# Tuning a nanobody against a Frankiaceae MGMT family protein

Target, an MGMT family protein from Frankiaceae: MRIRTGTRIRLGGDEPSPHAAEVLAAVARIPTGKVMTYGDVAEYVGAGTGRTVGAALSRYADDDLPWHRVIRSTGEPNPAAPAEALRRLAAERTPLSA

Starting nanobody: QVQLQESGGGLVQAGGSLRLSCTASGRGFDYLAMGWFRQAPGKEREFVATVGSSGISTDYADSVKGRFTISRDNAKNTVYLQMNSLKPEDTAVYYCAAKVRFRGFTAEDVHYWGQGTQVTVSS

A model of the two together, with the target as the first chain:
């Protein structure tokens, strides 16, 4: 038995937790041509881990937020959209290695 | 938590122009997608326009394309709606709206609403 899709309702938006909100605010301030690791963002906000930073960005960042400026500690781009992240970083003239 | 305050509503003749402003207080404006909705008496609140958190992405209802322009100034925590070539059918209460995530900007997805400002367009 299955609930029909057309009867679903989505009440008000999903508000970010205080931690997620601080992550989003920090990421919004990363300048063009600069990057932070997921761990750097957690350290800057004073809470959480690289994993909780990634979860906040995945759930709440819009396309305009500079999510592509957050990278893995290995130097690799955001694993959810690596090609798009690299494209944006290159357009911003972020130093990249081969 | 964000509080939204609209201003700039009023009475204007058809063919005229009006600029609405919405100022956000509190933290979070820089990562919120912003938008405008409107509600005429006896009708559902309808989407008018939206702008992404950095001002790059925009979208408009078909009924206002080419006449309305949404923009934002993050230094002032303010979003604007420039309304040109106004028609009597634009008469409504206009609501500022904010949410995380740009996509799916419907009334059901809005996290924060303003109190609304009346726009009345007379012939």
């Amino acid at each position: 038995m299955r609930i029909r899709t057309g009867t679903r309702i989505r009440l008000g938006g999903d508000e970010p937790s205080p931690h997620a909100a601080e992550v989003l605010a920090a990421v919004a301030r990363i300048p063009t041509g600069k990057v932070m690791t997921y761990g750097d963002v957690a350290e800057y906000v004073g809470a959480g881990t690289g994993r909780t930073v990634g979860a906040a960005l995945s759930r709440y960042a819009d396309d305009d937020l500079p999510w592509h400026r957050v990278i893995r500690s290995t130097g690799e781009p955001n694993p959810a959209a690596p090609a798009e992240a690299l494209r944006r970083l290159a357009a911003e003239r972020t130093p990249l290695s081969a | 938590q964000v509080q939204l305050q609209e201003s700039g509503g009023g009475l204007v003749q058809a063919g005229g122009s009006l600029r609405l402003s919405c100022t956000a207080s509190g933290r979070g404006f820089d990562y919120l997608a912003m938008g405008w909705f409107r509600q005429a008496p006896g009708k559902e609140r309808e989407f008018v326009a939206t702008v992404g958190s950095s001002g790059i992405s925009t979208d408009y209802a078909d009924s206002v394309k080419g006449r309305f322009t949404i923009s934002r100034d993050n230094a002032k925590n303010t979003v604007y709606l420039q309304m040109n070539s106004l028609k009597p059918e634009d008469t409504a209460v206009y609501y500022c709206a904010a949410k995380v995530r740009f996509r799916g900007f419907t009334a059901e997805d809005v996290h924060y609403w303003g109190q609304g400002t009346q726009v009345t367009v007379s012939s």

Residues are numbered sequentially along each chain, without an antibody scheme. The nanobody's CDR1 meets the target's helix at A21–A25, CDR2 meets the acidic D62–D64 loop, and CDR3 reaches R10, G13–P16 and S58–Y60. All structures and outcomes here are computed, not measured.

Changes are always to the nanobody, and the starting design is the first lead.

## Round 1: R101S/H111F

In CDR3, R101 hydrogen-bonds to the target's S58–Y60 backbone, and H111 lies against target G13–E15. What do serine and phenylalanine do here?

The modelled interaction gets weaker. No reliable pose emerges, and either change could be responsible.

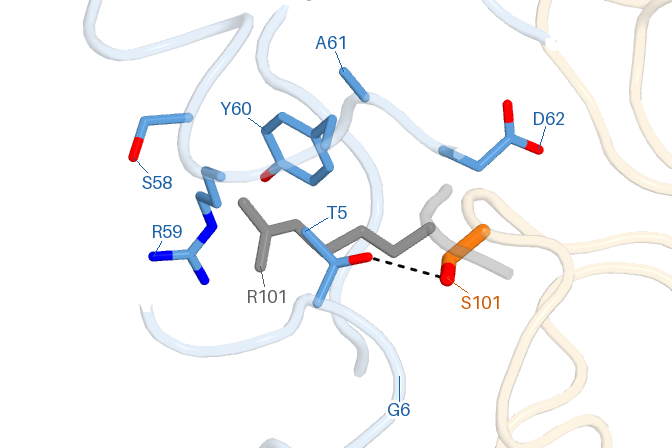
R101S near target S58–D62, with the old side chain in gray, the new in orange and target residues in blue. These views use one predicted model apiece and draw its polar contacts as dashes; the text follows the consensus of the predictions, so the two can differ.

## Round 2: S54V/R103G

S54 in CDR2 hydrogen-bonds to target D64, while R103 in CDR3 has no lasting contact. How do valine and glycine compare?

The pair is predicted to be neutral and is not kept. V54 still touches D64 and bonds to it through the backbone, so the serine hydroxyl seems dispensable. G103 remains out of contact.

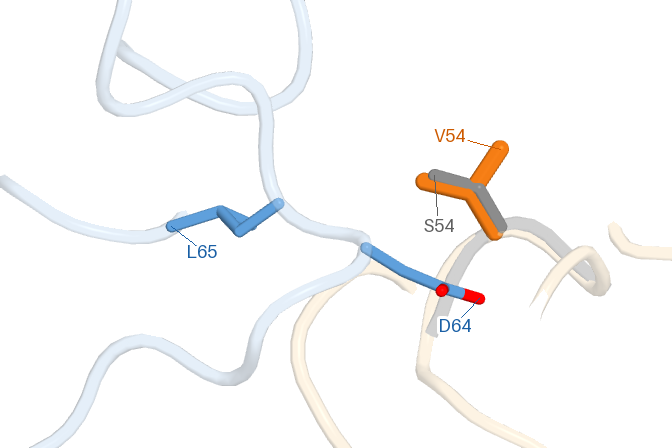
S54V beside target D64 and L65.

## Round 3: I56M

The backbone of I56 in CDR2 hydrogen-bonds to target D64. What follows from a methionine?

The modelled interaction is essentially unchanged, so I56 stays. M56 makes the same bond, as expected for a contact that needs no particular side chain.

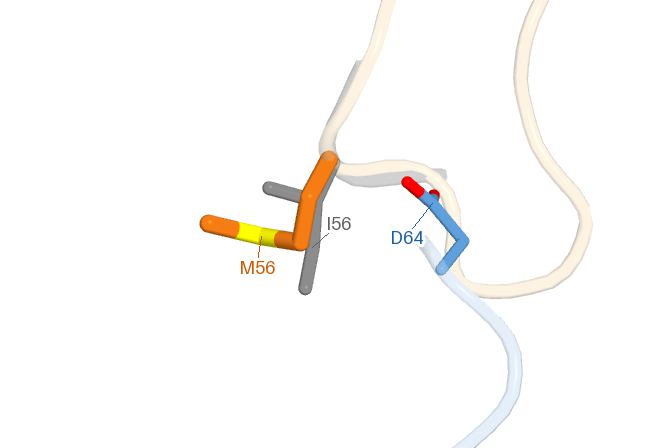
I56M beside target D64.

## Round 4: S57D/Y112F

S57 in CDR2 bonds to target D64 through both backbone and side chain, and Y112 in CDR3 rests against target E15. What happens when both hydroxyls go?

This is predicted to be deleterious, and no dependable pose is found. Aspartate may repel D64, though the tyrosine's hydroxyl could also matter.

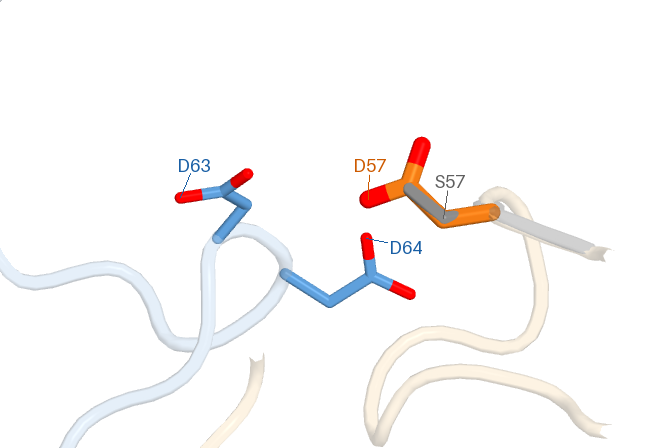
S57D near target D63 and D64, overlaid on the earlier design's pose.

## Round 5: G28I/I56R

G28 in CDR1 makes no steady contact, and I56 bonds to target D64. How do isoleucine and arginine fare?

The modelled interaction weakens, leaving the pose uncertain. A positive charge near an acidic loop is apparently no guarantee of improvement, although I28 may be the cause.

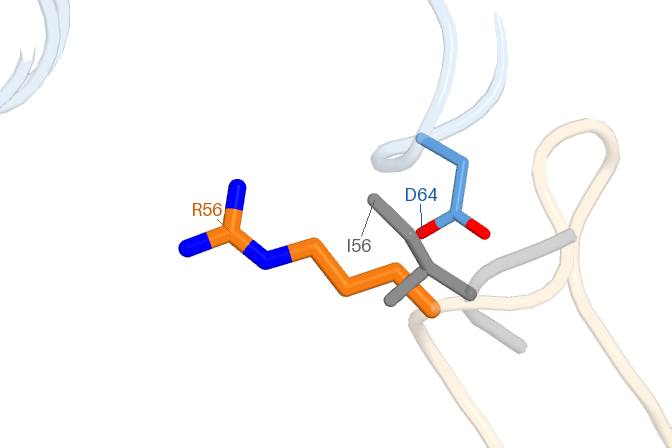
I56R beside target D64.

## Round 6: D109N/H111L

D109 in CDR3 forms a salt bridge with target R10. H111 touches target G13–E15 and bonds to the D14 backbone. What is the effect of asparagine and leucine?

The modelled interaction gets stronger, and this becomes the current lead. N109 only grazes target G12 and G13, while L111 covers G13–E15 without the hydrogen bond. Nanobody F102 gains a backbone bond to target D62. Nonpolar packing may suit this loop, but neither change is tested alone.

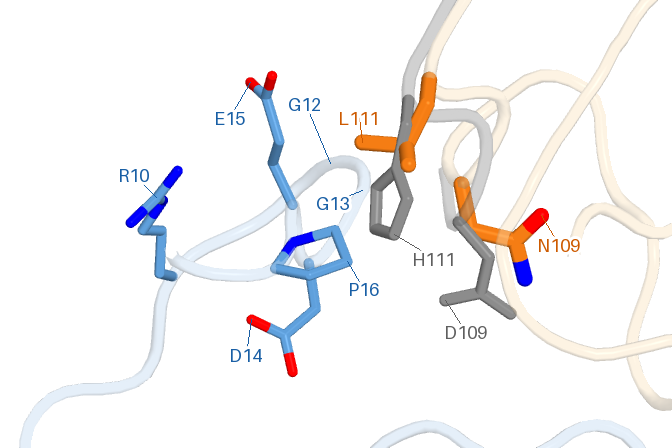
H111L and D109N beside target R10 and G12–P16.

## Round 7: R101N

R101 bonds to the backbone of target S58 and R59 and leans on Y60. What does the shorter, uncharged asparagine do?

The change is predicted to be neutral, so the lead stands. N101 settles against target D62, while nanobody S53 loses contacts there and S54 gains bonds to target D64. These shifts may cancel out.

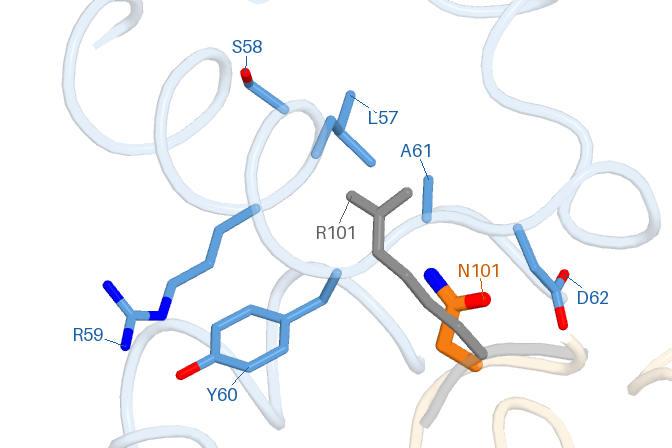
R101N beside target L57–D62.

## Round 8: F102Q/N109I

In CDR3, F102 bonds through its backbone to target D62, and N109 brushes target G12 and G13. How do glutamine and isoleucine compare?

They are predicted to be deleterious. I109 packs against G13, but the pose shifts, Q102 lacks the D62 bond, and nanobody V100 leaves target P16. The phenyl ring may help hold CDR3 in shape.

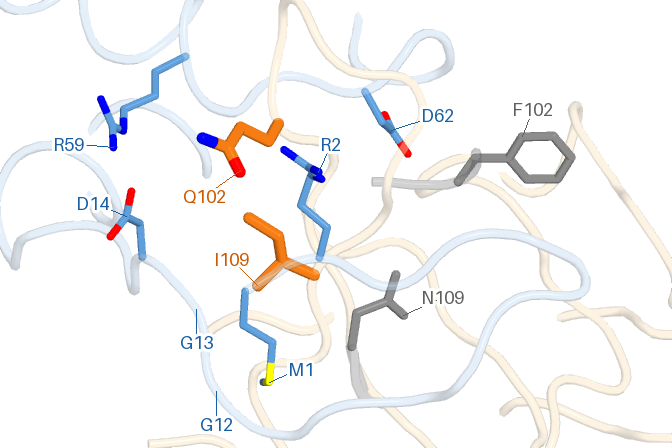
N109I and F102Q, with target G12–D14, R59 and D62.

## Round 9: N109Q/L111F

N109 skims target G12 and G13, and L111 lies along G13–E15. What comes of enlarging both?

The modelled interaction becomes weaker. Q109 remains peripheral, and F111 extends its packing to target P16, so the contacts do not explain the loss. Both designs with F111 lose ground, hinting that the ring fits poorly.

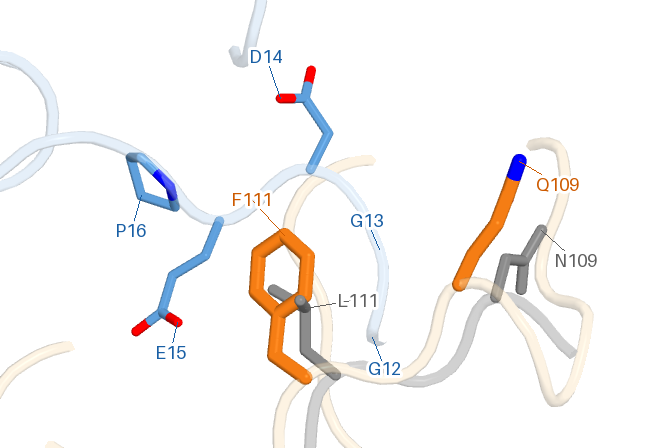
L111F and N109Q beside target G12–P16.

## Round 10: G28Y/S54H

G28 has no steady partner, and S54 touches target D64 and bonds to its backbone. What do two rings do here?

They are predicted to be beneficial, giving a new lead. Y28 lies on target A21 and A25 and hydrogen-bonds to E22. H54 bonds to the backbone of target A28 and packs against A28 and D64–P66. Both plausibly fill unused space, and their shares cannot be separated.

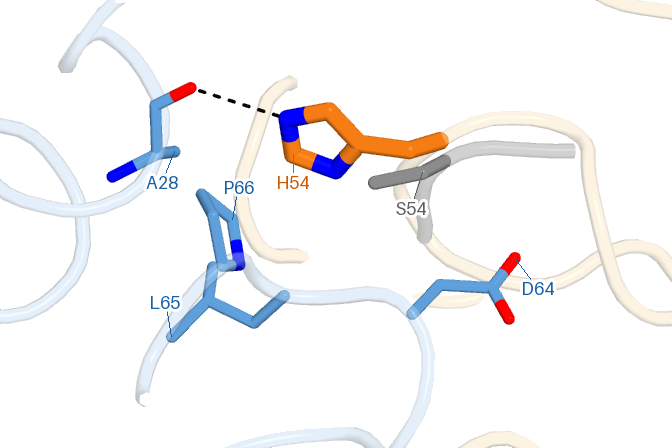
S54H beside target A28 and D64–P66.

## Round 11: Y28K/L111D

Y28 contacts target A21, E22 and A25, while L111 covers target G13–E15. How do charged replacements fare?

The modelled interaction gets much weaker, with no trustworthy pose. Aspartate would face the acidic D14 and E15, and lysine, though it could pair with E22, offers no ring to cover the alanines.

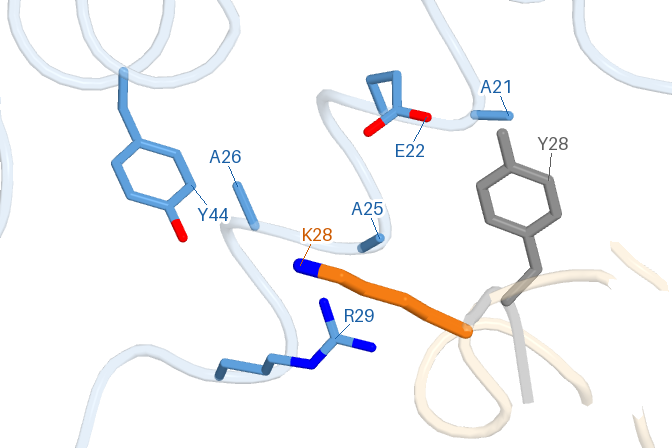
Y28K near target A21, E22, A25 and R29, overlaid on the earlier design's pose.

## Round 12: G52M/Y112I

G52 in CDR2 lightly touches target D62 and D64, and Y112 now hydrogen-bonds to target E15. What do methionine and isoleucine bring?

The pair is predicted to be strongly deleterious, and the pose is unresolved. Methionine may crowd the acidic loop, and isoleucine cannot make tyrosine's hydrogen bond.

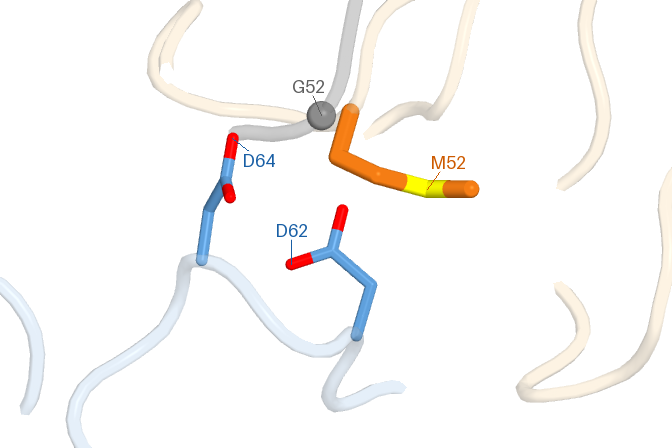
G52M beside target D62 and D64.

## Round 13: I56R/R101G

I56 bonds to and packs against target D64, while R101 contacts target S58–Y60. What happens with arginine at 56 and glycine at 101?

The modelled interaction weakens. R56 adds a bond to the backbone of target D63 but approaches the like-charged R88. G101 hardly reaches target D62, and nanobody S53 loses its hold there. Repulsion and lost packing may both contribute.

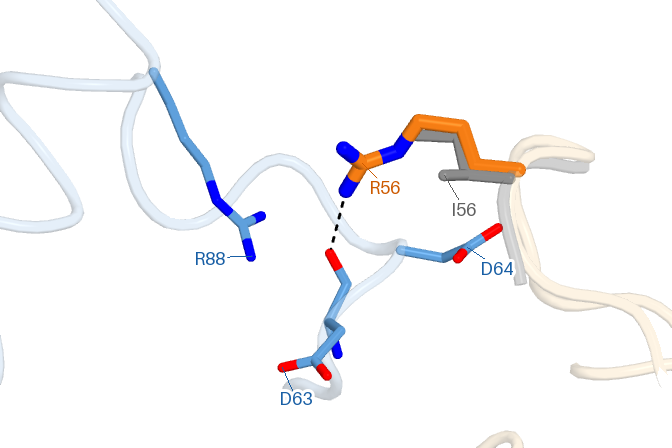
I56R with target D63, D64 and R88.

## Round 14: R101N

R101 still contacts target S58–Y60, but the current lead now carries Y28 and H54. How does asparagine fare in this setting?

This time the modelled interaction gets stronger, and N101 joins the lead. It again packs on target D62 as nanobody S53 loses contacts there, and H54 gains a bond to the backbone of target D64. The contacts do not clearly explain the difference from round 7, but the change's value appears to depend on the surrounding design.

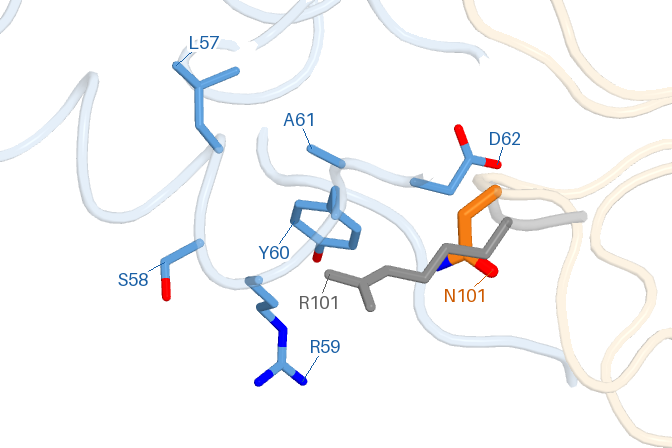
R101N beside target L57–D62.

## Round 15: Y31R/V100T

Y31 in CDR1 covers target A21, L24 and A25, and V100 in CDR3 rests on target P16 and Y60. What do more polar side chains do?

The predicted effect is severely deleterious, and no convincing pose remains. Both changes put polar groups on largely nonpolar surfaces, probably spoiling hydrophobic packing.

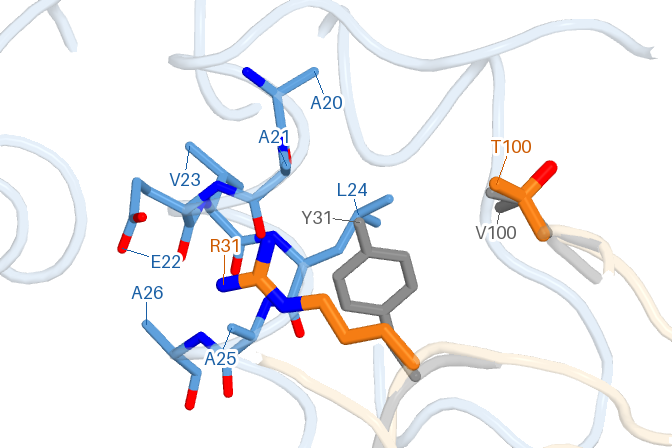
Y31R and V100T, with target A20–A26, overlaid on the earlier design's pose.

## Round 16: H54Y/L111S

H54 bonds to the backbones of target A28 and D64 and touches P66. L111 packs on target G13 and E15. How do tyrosine and serine compare?

The modelled interaction is far weaker, without a credible pose. Tyrosine may be too long for histidine's niche, and serine offers little of leucine's nonpolar surface.

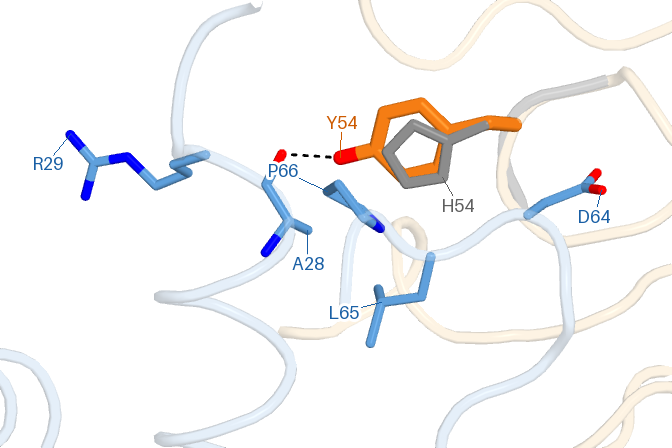
H54Y beside target A28, R29 and D64–P66.

## Round 17: H54N/L111Q

H54 spans target A28, D64 and P66, and L111 touches target G13 and E15. What happens with an amide at each position?

The pair is predicted to be highly deleterious. N54 contacts only D64, while Q111 bonds to the backbone of target D14 but leaves E15. Lost packing at either position may outweigh the new bond.

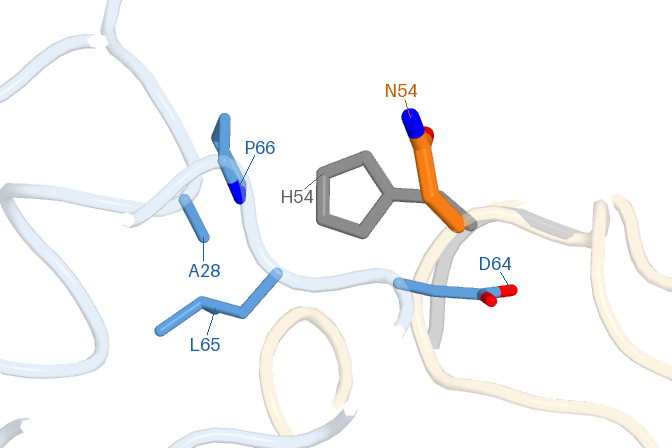
H54N beside target A28 and D64–P66.

## What this target wants

The best design comes from round 14 and carries G28Y/S54H/R101N/D109N/H111L. Its predicted interaction is far stronger than the start's, with moderate confidence in the interface.

Final nanobody: QVQLQESGGGLVQAGGSLRLSCTASGRYFDYLAMGWFRQAPGKEREFVATVGSHGISTDYADSVKGRFTISRDNAKNTVYLQMNSLKPEDTAVYYCAAKVNFRGFTAENVLYWGQGTQVTVSS

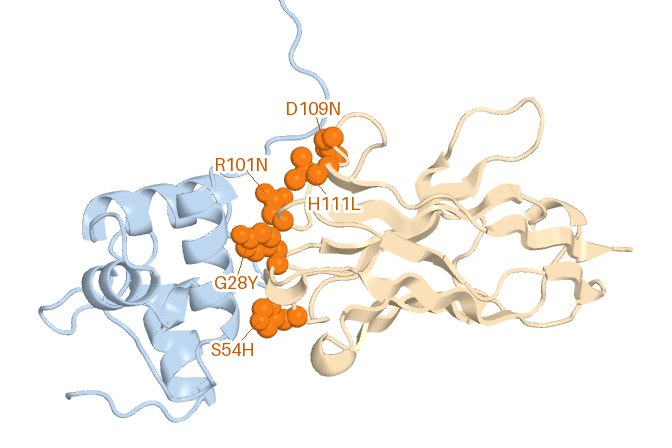
The final complex, with the target pale blue, the nanobody pale orange and changed side chains as orange spheres.

In CDR1, the predictions favor tyrosines at 28 and 31 against the target helix, with R27 and D30 forming salt bridges to target E22 and R29. In CDR2, they favor histidine at 54, bridging target A28 and D64–P66, and backbone bonds from 54–57 to target D64. In CDR3, they favor nonpolar V100 and L111, N101 and F102 at target D62, and a tyrosine at 112 bonding to target E15. The salt bridge from 109 appears expendable.

They disfavor charged, small polar, amide or phenyl side chains at 111, arginine at 56, aspartate at 57, bulk at 52, and more polar replacements at 31 and 100. These warnings all come from paired changes, so each is tentative.